# Mutating a minibinder against a krait phospholipase A2

The target was basic phospholipase A2 3 from Bungarus caeruleus.

Target sequence: NLQQFKNMIQCAGTRTWTAYINYGCYCGKGGSGTPVDKLDRCCYTHDHCYNQADSIPGCNPNIKTYSYTCTQPNITCTRTADACAKFLCDCDRTAAICFASAPYNINNIMISASNSCQ

Starting binder: GMTTKEVIQELVKYMRKDPLYQEIAELLQDALDKDYKFSPLFQKNAKIQLKKFKKKHKKKELQ

The predicted pose of the binder on its target:
């Protein structure tokens, strides 16, 4: 679920989830255009990963609870036969690791409405 | 009109009032304190964003 993803971000990296609420073209609200940097590409991929969950009945990324552990900075998705839980946990884990490795460019904060995202 | 520094300082003021934007506000304040040179694109966008934050703060005071 959304709270678990926020916790993963803080497990894998040093920033709180609020650093990513309005960054680039894709971090926060899904948008348009070409991702502007590595961090924005992380968000683009995560958005697409969530879109793929629509093909799994009842698989809502905001509310579906999965099982995982954080041994900082490592995230481990608990094995499960629940296809939705497995898929969403993998989406969120991959994104949290991606965020932690990506440079954060303050010039890319709050640009989603700009020409850069068209 | 306002200089780039003045625009970003004012933007930080409004962002600090929104719990969701407090970390971003501190990132921008730290850049101001270090005399960071913001890109021309960011400078243009900051003026637009300041107007949006002023409207949001007047209407709701939430976020």

All structures and outcomes here were computed, and would need experiments to confirm them.

## Around the target's Ile106 and Ile111

The first variant carried Tyr36Met, in a binder loop where the tyrosine lay against target Ile106 and hydrogen-bonded to target Asn107. It ranked worse than the starting binder, which remained the working design. Methionine kept the Ile106 contact but lost the hydrogen bond, and binder Phe38 came away from Ile106. The tyrosine probably supplied both a polar anchor and a rigid ring that organized the loop.

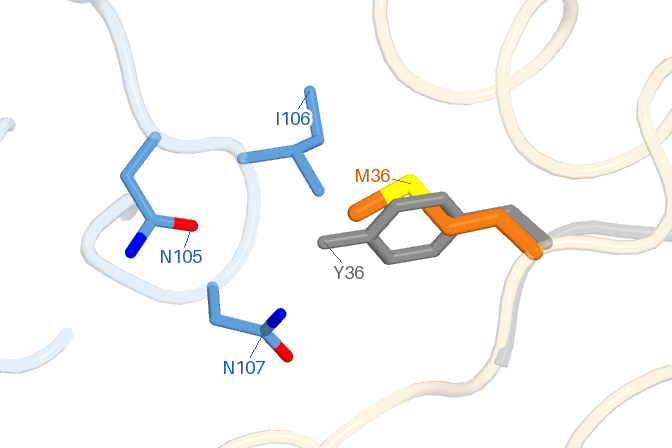
Tyr36Met, with the old side chain in gray, the new one in orange, and target Asn105, Ile106 and Asn107 in blue. These views use one predicted model apiece and draw its polar contacts as dashes; the discussion ignores those that don't recur across predictions.

Ala31Val enlarged a residue in the binder's second helix that only grazed target Ile106. This variant was predicted to bind worse. Valine made fuller contact with Ile106, but binder Tyr36 lost its own, so the extra bulk may have displaced a more useful neighbor.

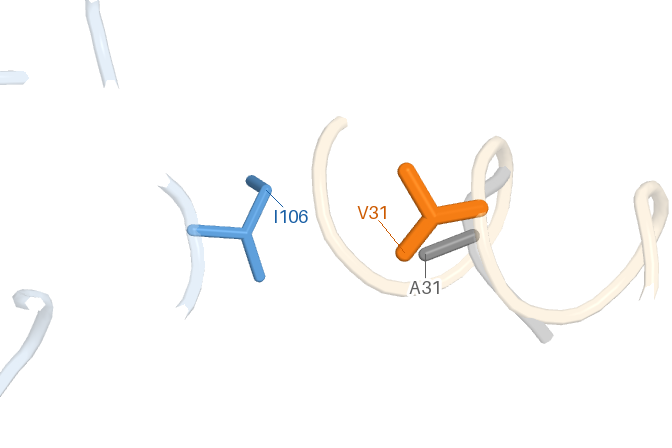
Ala31Val beside target Ile106.

In the binder's third helix, Asn45Leu replaced a residue in faint contact with target Ile111 and Ser114. The design ranked worse. Leucine settled against both, while binder Phe38 lost touch with target Ile106. Closer packing was not enough, perhaps because this spot suited a polar side chain.

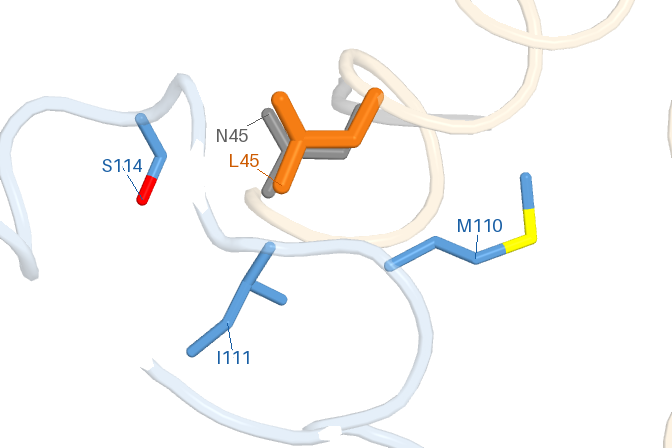
Asn45Leu with target Met110, Ile111 and Ser114.

## The surface from target Trp17 across to Tyr104

Leu20Trp changed a binder loop residue that rested on target Trp17. Predicted binding was worse. The tryptophan kept that contact and also reached target Ile21, while binder Ser39 lost its packing against target Asn107. The large ring may have shifted how the binder sat, though the contacts gave no clear explanation.

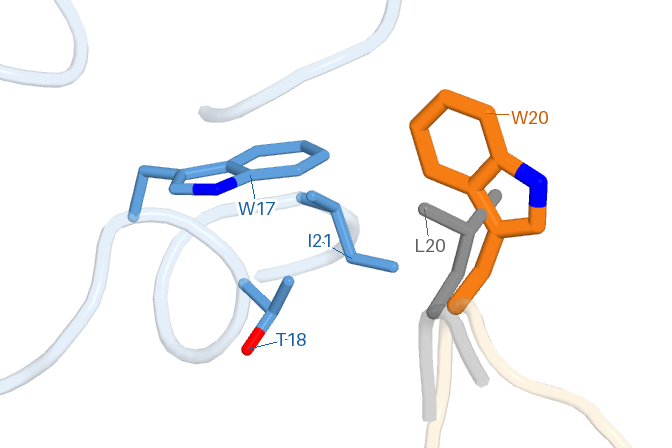
Leu20Trp near target Trp17, Thr18 and Ile21.

Leu27Val shortened a side chain in the binder's second helix that leaned on target Tyr104. It ranked worse than the working design. Valine met target Ile106 instead, and binder Tyr36 lost its hold on that residue. Leucine's length was probably needed to reach the aromatic ring, and valine's branching is also less favorable in a helix.

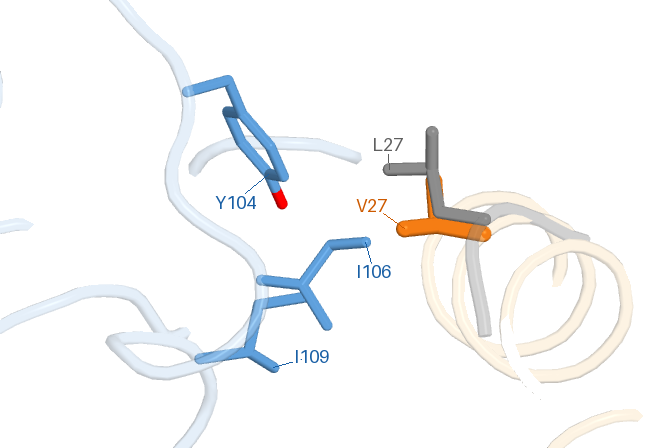
Leu27Val with target Tyr104, Ile106 and Ile109.

On the same helix, Ile24Ser replaced a residue that touched target Ile21 and Ile109. The variant was predicted to bind worse. Serine retained only Ile109, and binder Glu23 lost its hydrogen bond to target Thr18. So small a side chain likely could not bridge these two stretches of the target.

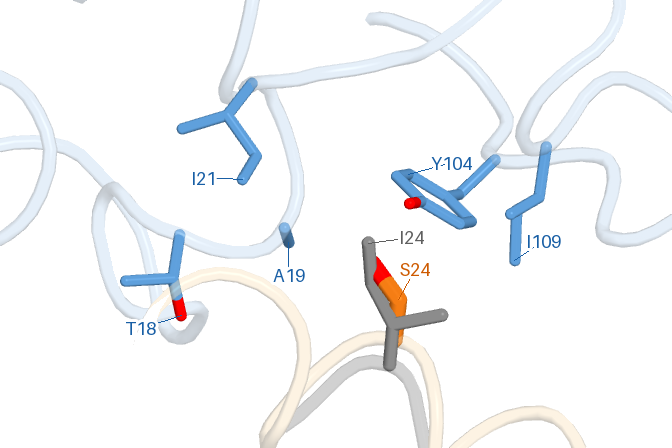
Ile24Ser among target Thr18, Ala19, Ile21, Tyr104 and Ile109.

## Along the target's C-terminal loop

Leu41Arg altered a position in the binder's third helix that just brushed target Ser116. It ranked slightly better and became the working design. Arginine lay against Ser116 and hydrogen-bonded to it, with no other contact changing. A long side chain ending in hydrogen-bond donors plausibly suited the serine more than leucine had.

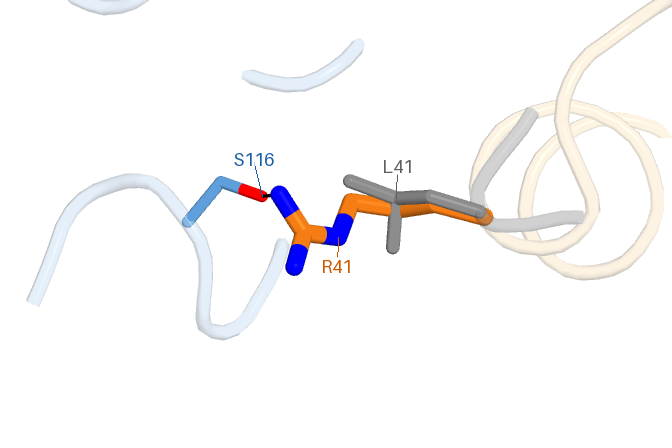
Leu41Arg beside target Ser116.

Next came Asn45Glu, where the binder's asparagine made only glancing contact with target Met110, Ile111 and Ser114. This variant was predicted to bind better, and the mutation was carried forward. Glutamate rested against Ile111, and binder Arg41 gained a hydrogen bond to target Asn108. Sitting one helical turn from the arginine, the negative charge may have helped orient it.

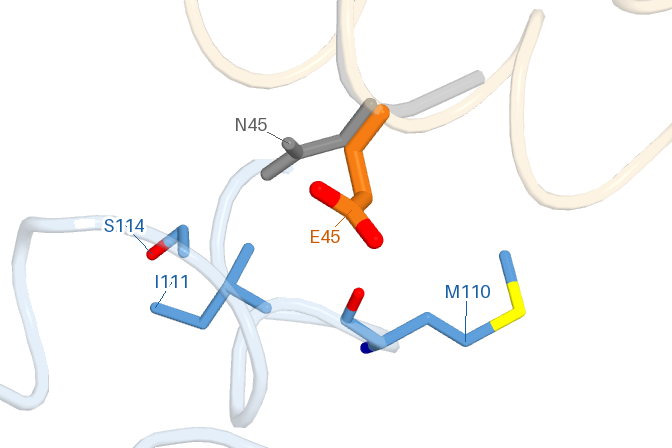
Asn45Glu with target Met110, Ile111 and Ser114.

Glu45Leu then exchanged that glutamate, which touched target Ile111, for a nonpolar residue. The result ranked worse, so Glu45 stayed. Leucine contacted target Ser114 as well as Ile111, and nothing was lost elsewhere. Having now trailed both asparagine and glutamate, leucine seemed to lack a polar group that this position needed.

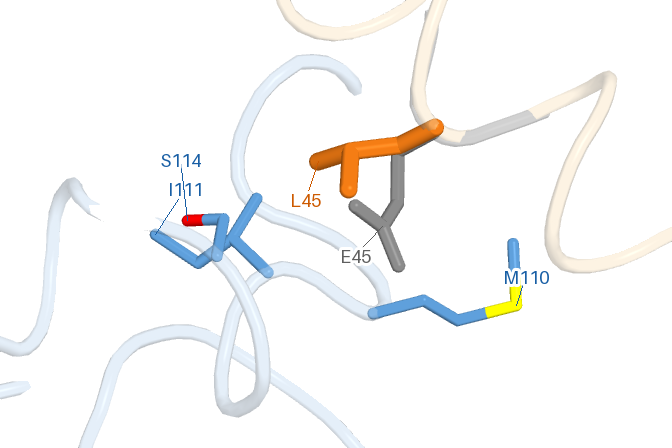
Glu45Leu near target Met110, Ile111 and Ser114.

Ser39Thr added a methyl group to a binder loop residue that sat against target Asn107 and hydrogen-bonded to it through both backbone and side chain. The ranking was essentially unchanged, and serine was retained. Threonine kept the packing and the backbone bond but not the side-chain bond, while binder Glu23 lost its bond to the backbone of target Thr16. The serine hydroxyl therefore appeared to contribute little.

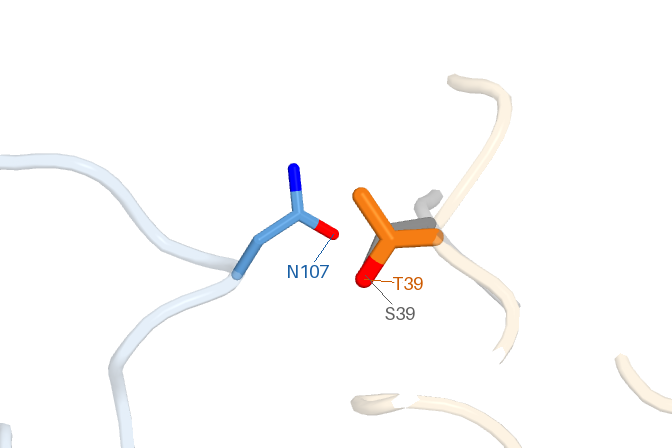
Ser39Thr beside target Asn107.

## Near target Thr18 and Ile21

Ile24Lys put a charged residue where the binder's isoleucine spanned target Ile21 and Ile109. It ranked better and joined Arg41 and Glu45 in the working design. Lysine kept the Ile109 contact and hydrogen-bonded to the backbone of target Thr18 and Ile21. Its binder neighbors rearranged: Leu20 reached target Ile21, Tyr21 moved from there to target Met110, and Glu23 let go of target Thr18 and Ala19. Lysine probably fitted because its carbon chain could serve as a hydrophobic surface while its amine reached backbone carbonyls.

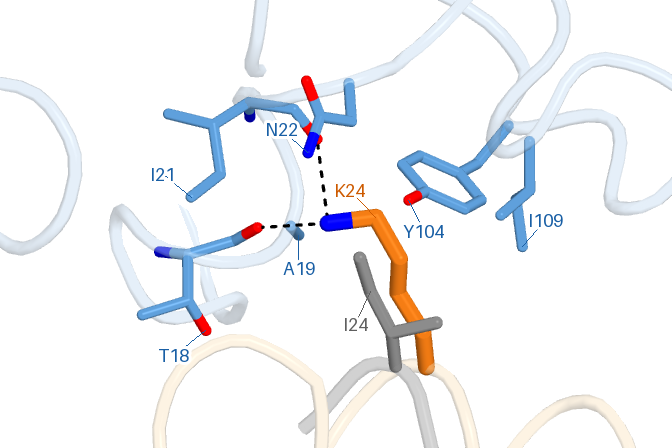
Ile24Lys among target Thr18, Ala19, Ile21, Asn22, Tyr104 and Ile109.

Leu20Pro replaced the binder loop leucine, by then in contact with target Trp17 and Ile21. The variant was predicted to bind far worse and was dropped. Proline lost Trp17 and only skimmed target Thr18 and Ile21, and new contacts from binder Lys24 and Leu28 did not compensate. Losing the hydrophobic contact was a likely cause, and proline's restricted backbone may also have distorted the loop.

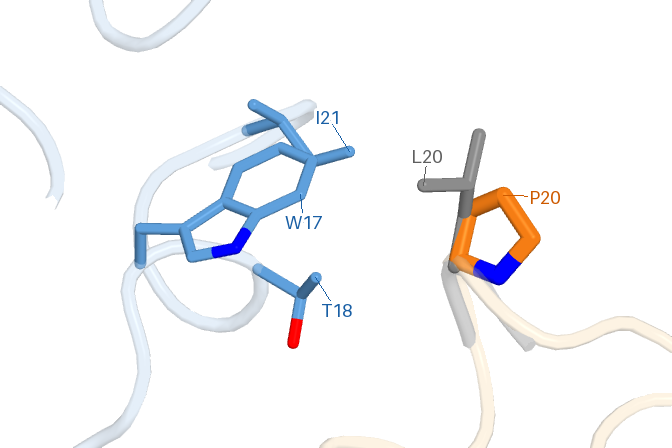
Leu20Pro with target Trp17, Thr18 and Ile21.

## The flanks at target Ala113 and Thr16

In the binder's third helix, Lys52Trp changed a residue that scarcely reached target Ala113. It ranked slightly worse. Tryptophan found no stable partner on the target, and binder Ser39 lost its side-chain bond to target Asn107. The swap probably left a large hydrophobic group exposed where lysine had been comfortable in water.

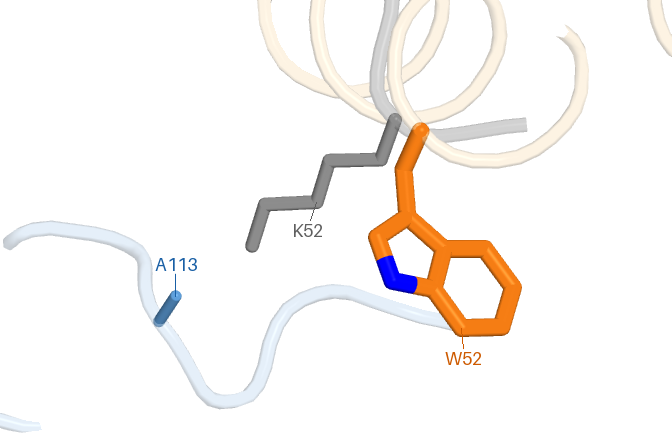
Lys52Trp near target Ala113.

Glu23Ser trimmed a residue in the binder's second helix that lay against target Thr16 and hydrogen-bonded to its backbone and side chain. Predicted binding was slightly worse, leaving the working design unchanged. Serine gave up Thr16 and bonded to target Thr18 instead. That new bond may have partly offset the loss of reach.

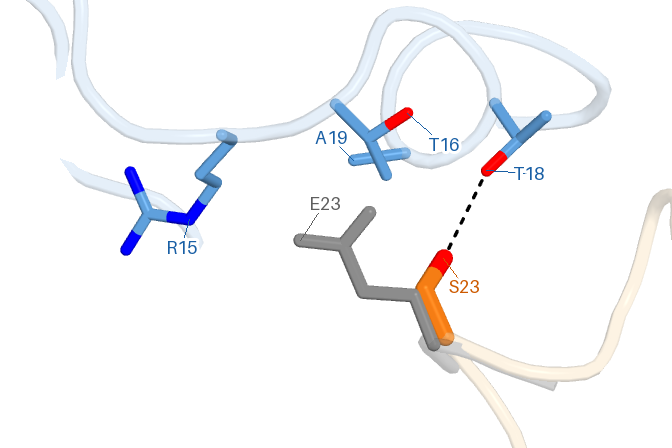
Glu23Ser with target Arg15, Thr16, Thr18 and Ala19.

## Polar contacts from target Asn107 to Ser114

Ser39Asn revisited the binder serine whose backbone and hydroxyl both bonded to target Asn107. The variant ranked about level with the working design and was not adopted. Like threonine, asparagine preserved the packing and backbone bond without the side-chain bond, and binder Arg41 gained a bond to the Asn107 backbone. Backbone placement seemed to matter more here than the choice among small polar residues.

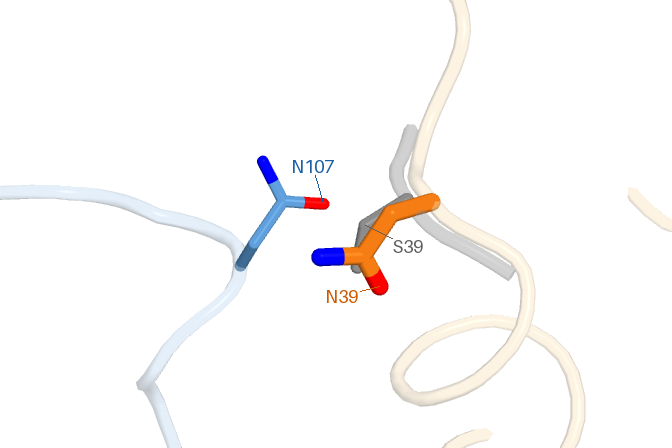
Ser39Asn beside target Asn107.

Glu45Asn restored the binder's original residue where glutamate now touched target Ile111 and Ser114. It was predicted to bind about equally well, and Glu45 was kept. Asparagine contacted Ile111 and bonded to the backbone of target Met110, while binder Arg41 lost its bond to target Asn108. These changes may have canceled out, which suggested that glutamate's earlier advantage depended on the rest of the design.

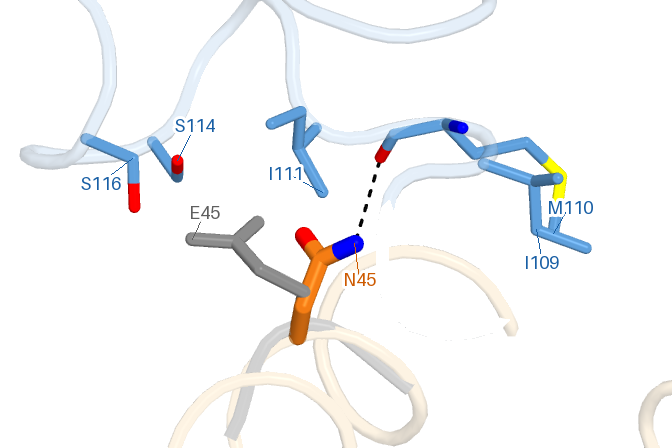
Glu45Asn among target Ile109, Met110, Ile111, Ser114 and Ser116.

## The second helix against target Arg15 to Asn22

Lys24Tyr replaced the binder lysine that touched target Ile109 and bonded to the backbone of target Thr18 and Ile21. The ranking hardly moved, so lysine stayed. Tyrosine bonded to the backbone of target Ala19 and Asn22 and lay against both, as well as target Ile21, Ile109 and Met110. Losses nearby, including the bond from binder Tyr21 to target Asn22, may have offset this wider footprint. Either long side chain with a donor at its tip apparently served.

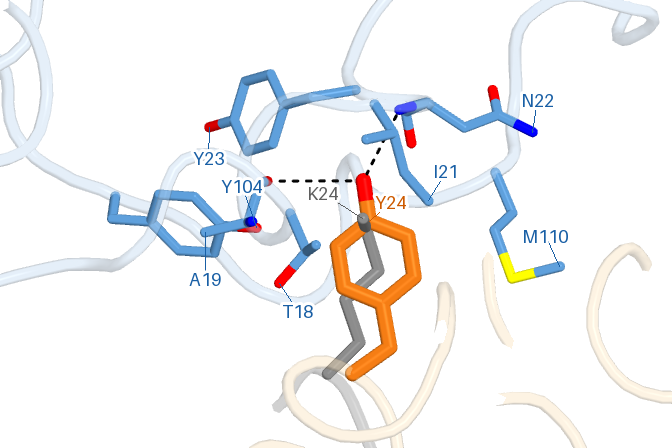
Lys24Tyr with target Thr18, Ala19, Ile21, Asn22 and Met110.

Glu23Trp put an aromatic ring in place of the binder glutamate that hydrogen-bonded to target Thr16. This variant ranked slightly better and became the working design. Tryptophan gave up those bonds but spread across target Arg15, Thr16, Ala19 and Tyr104. Binder Leu27 gained contact with target Ile106, while binder Leu20 lost target Ile21. Broad packing probably outweighed the lost polar contacts by a small margin.

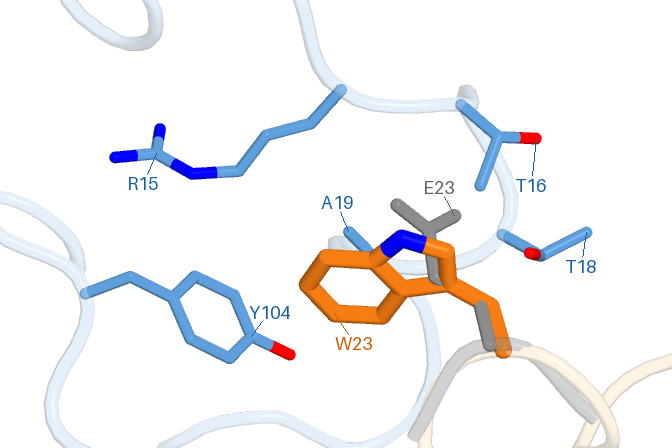
Glu23Trp among target Arg15, Thr16, Thr18, Ala19 and Tyr104.

## The whole interface

The best design combined Glu23Trp, Ile24Lys, Leu41Arg and Asn45Glu. It ranked far better than the starting binder, and its interface was predicted with confidence.

Final binder: GMTTKEVIQELVKYMRKDPLYQWKAELLQDALDKDYKFSPRFQKEAKIQLKKFKKKHKKKELQ

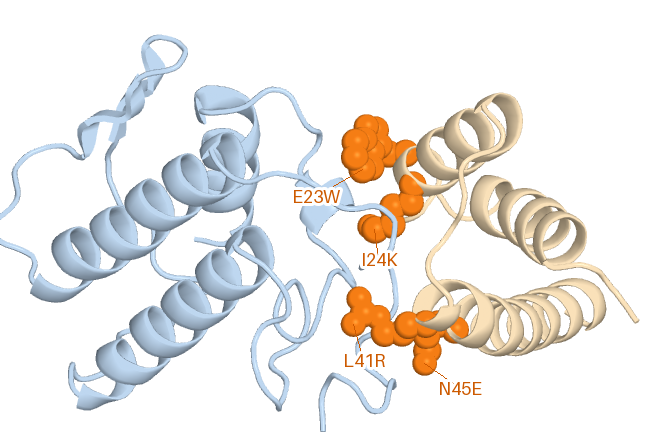
The final complex, with the target in pale blue, the binder in pale orange and the mutated side chains as orange spheres.

The predictions favored a binder that engaged both the target's Arg15 to Asn22 stretch and its C-terminal loop. Binder position 24 bridged the two and did best with a long side chain able to donate hydrogen bonds to the target backbone, either lysine or tyrosine. Position 23 slightly preferred a broad aromatic ring. Leucine was favored at binder positions 20 and 27, against target Trp17 and Tyr104 respectively.

Along the target's C-terminal loop, the predictions favored tyrosine at binder position 36, with a slight preference for arginine at 41 and a polar glutamate or asparagine at 45. Serine, threonine and asparagine all served at 39, each keeping the backbone bond to target Asn107. Binder Met15, Tyr21, Gln49 and Phe53 gathered around target Met110, and binder Phe38 and Phe42 met target Ile106 and Asn107, but none of these binder residues was varied.

The binder substitutions to avoid were proline at 20 above all, then tryptophan at 20 or 52, serine at 23 or 24, valine at 27 or 31, methionine at 36 and leucine at 45. Added hydrophobic contact alone was a poor guide to predicted binding, which tended to favor side chains with enough reach and with chemistry matching the surface they met.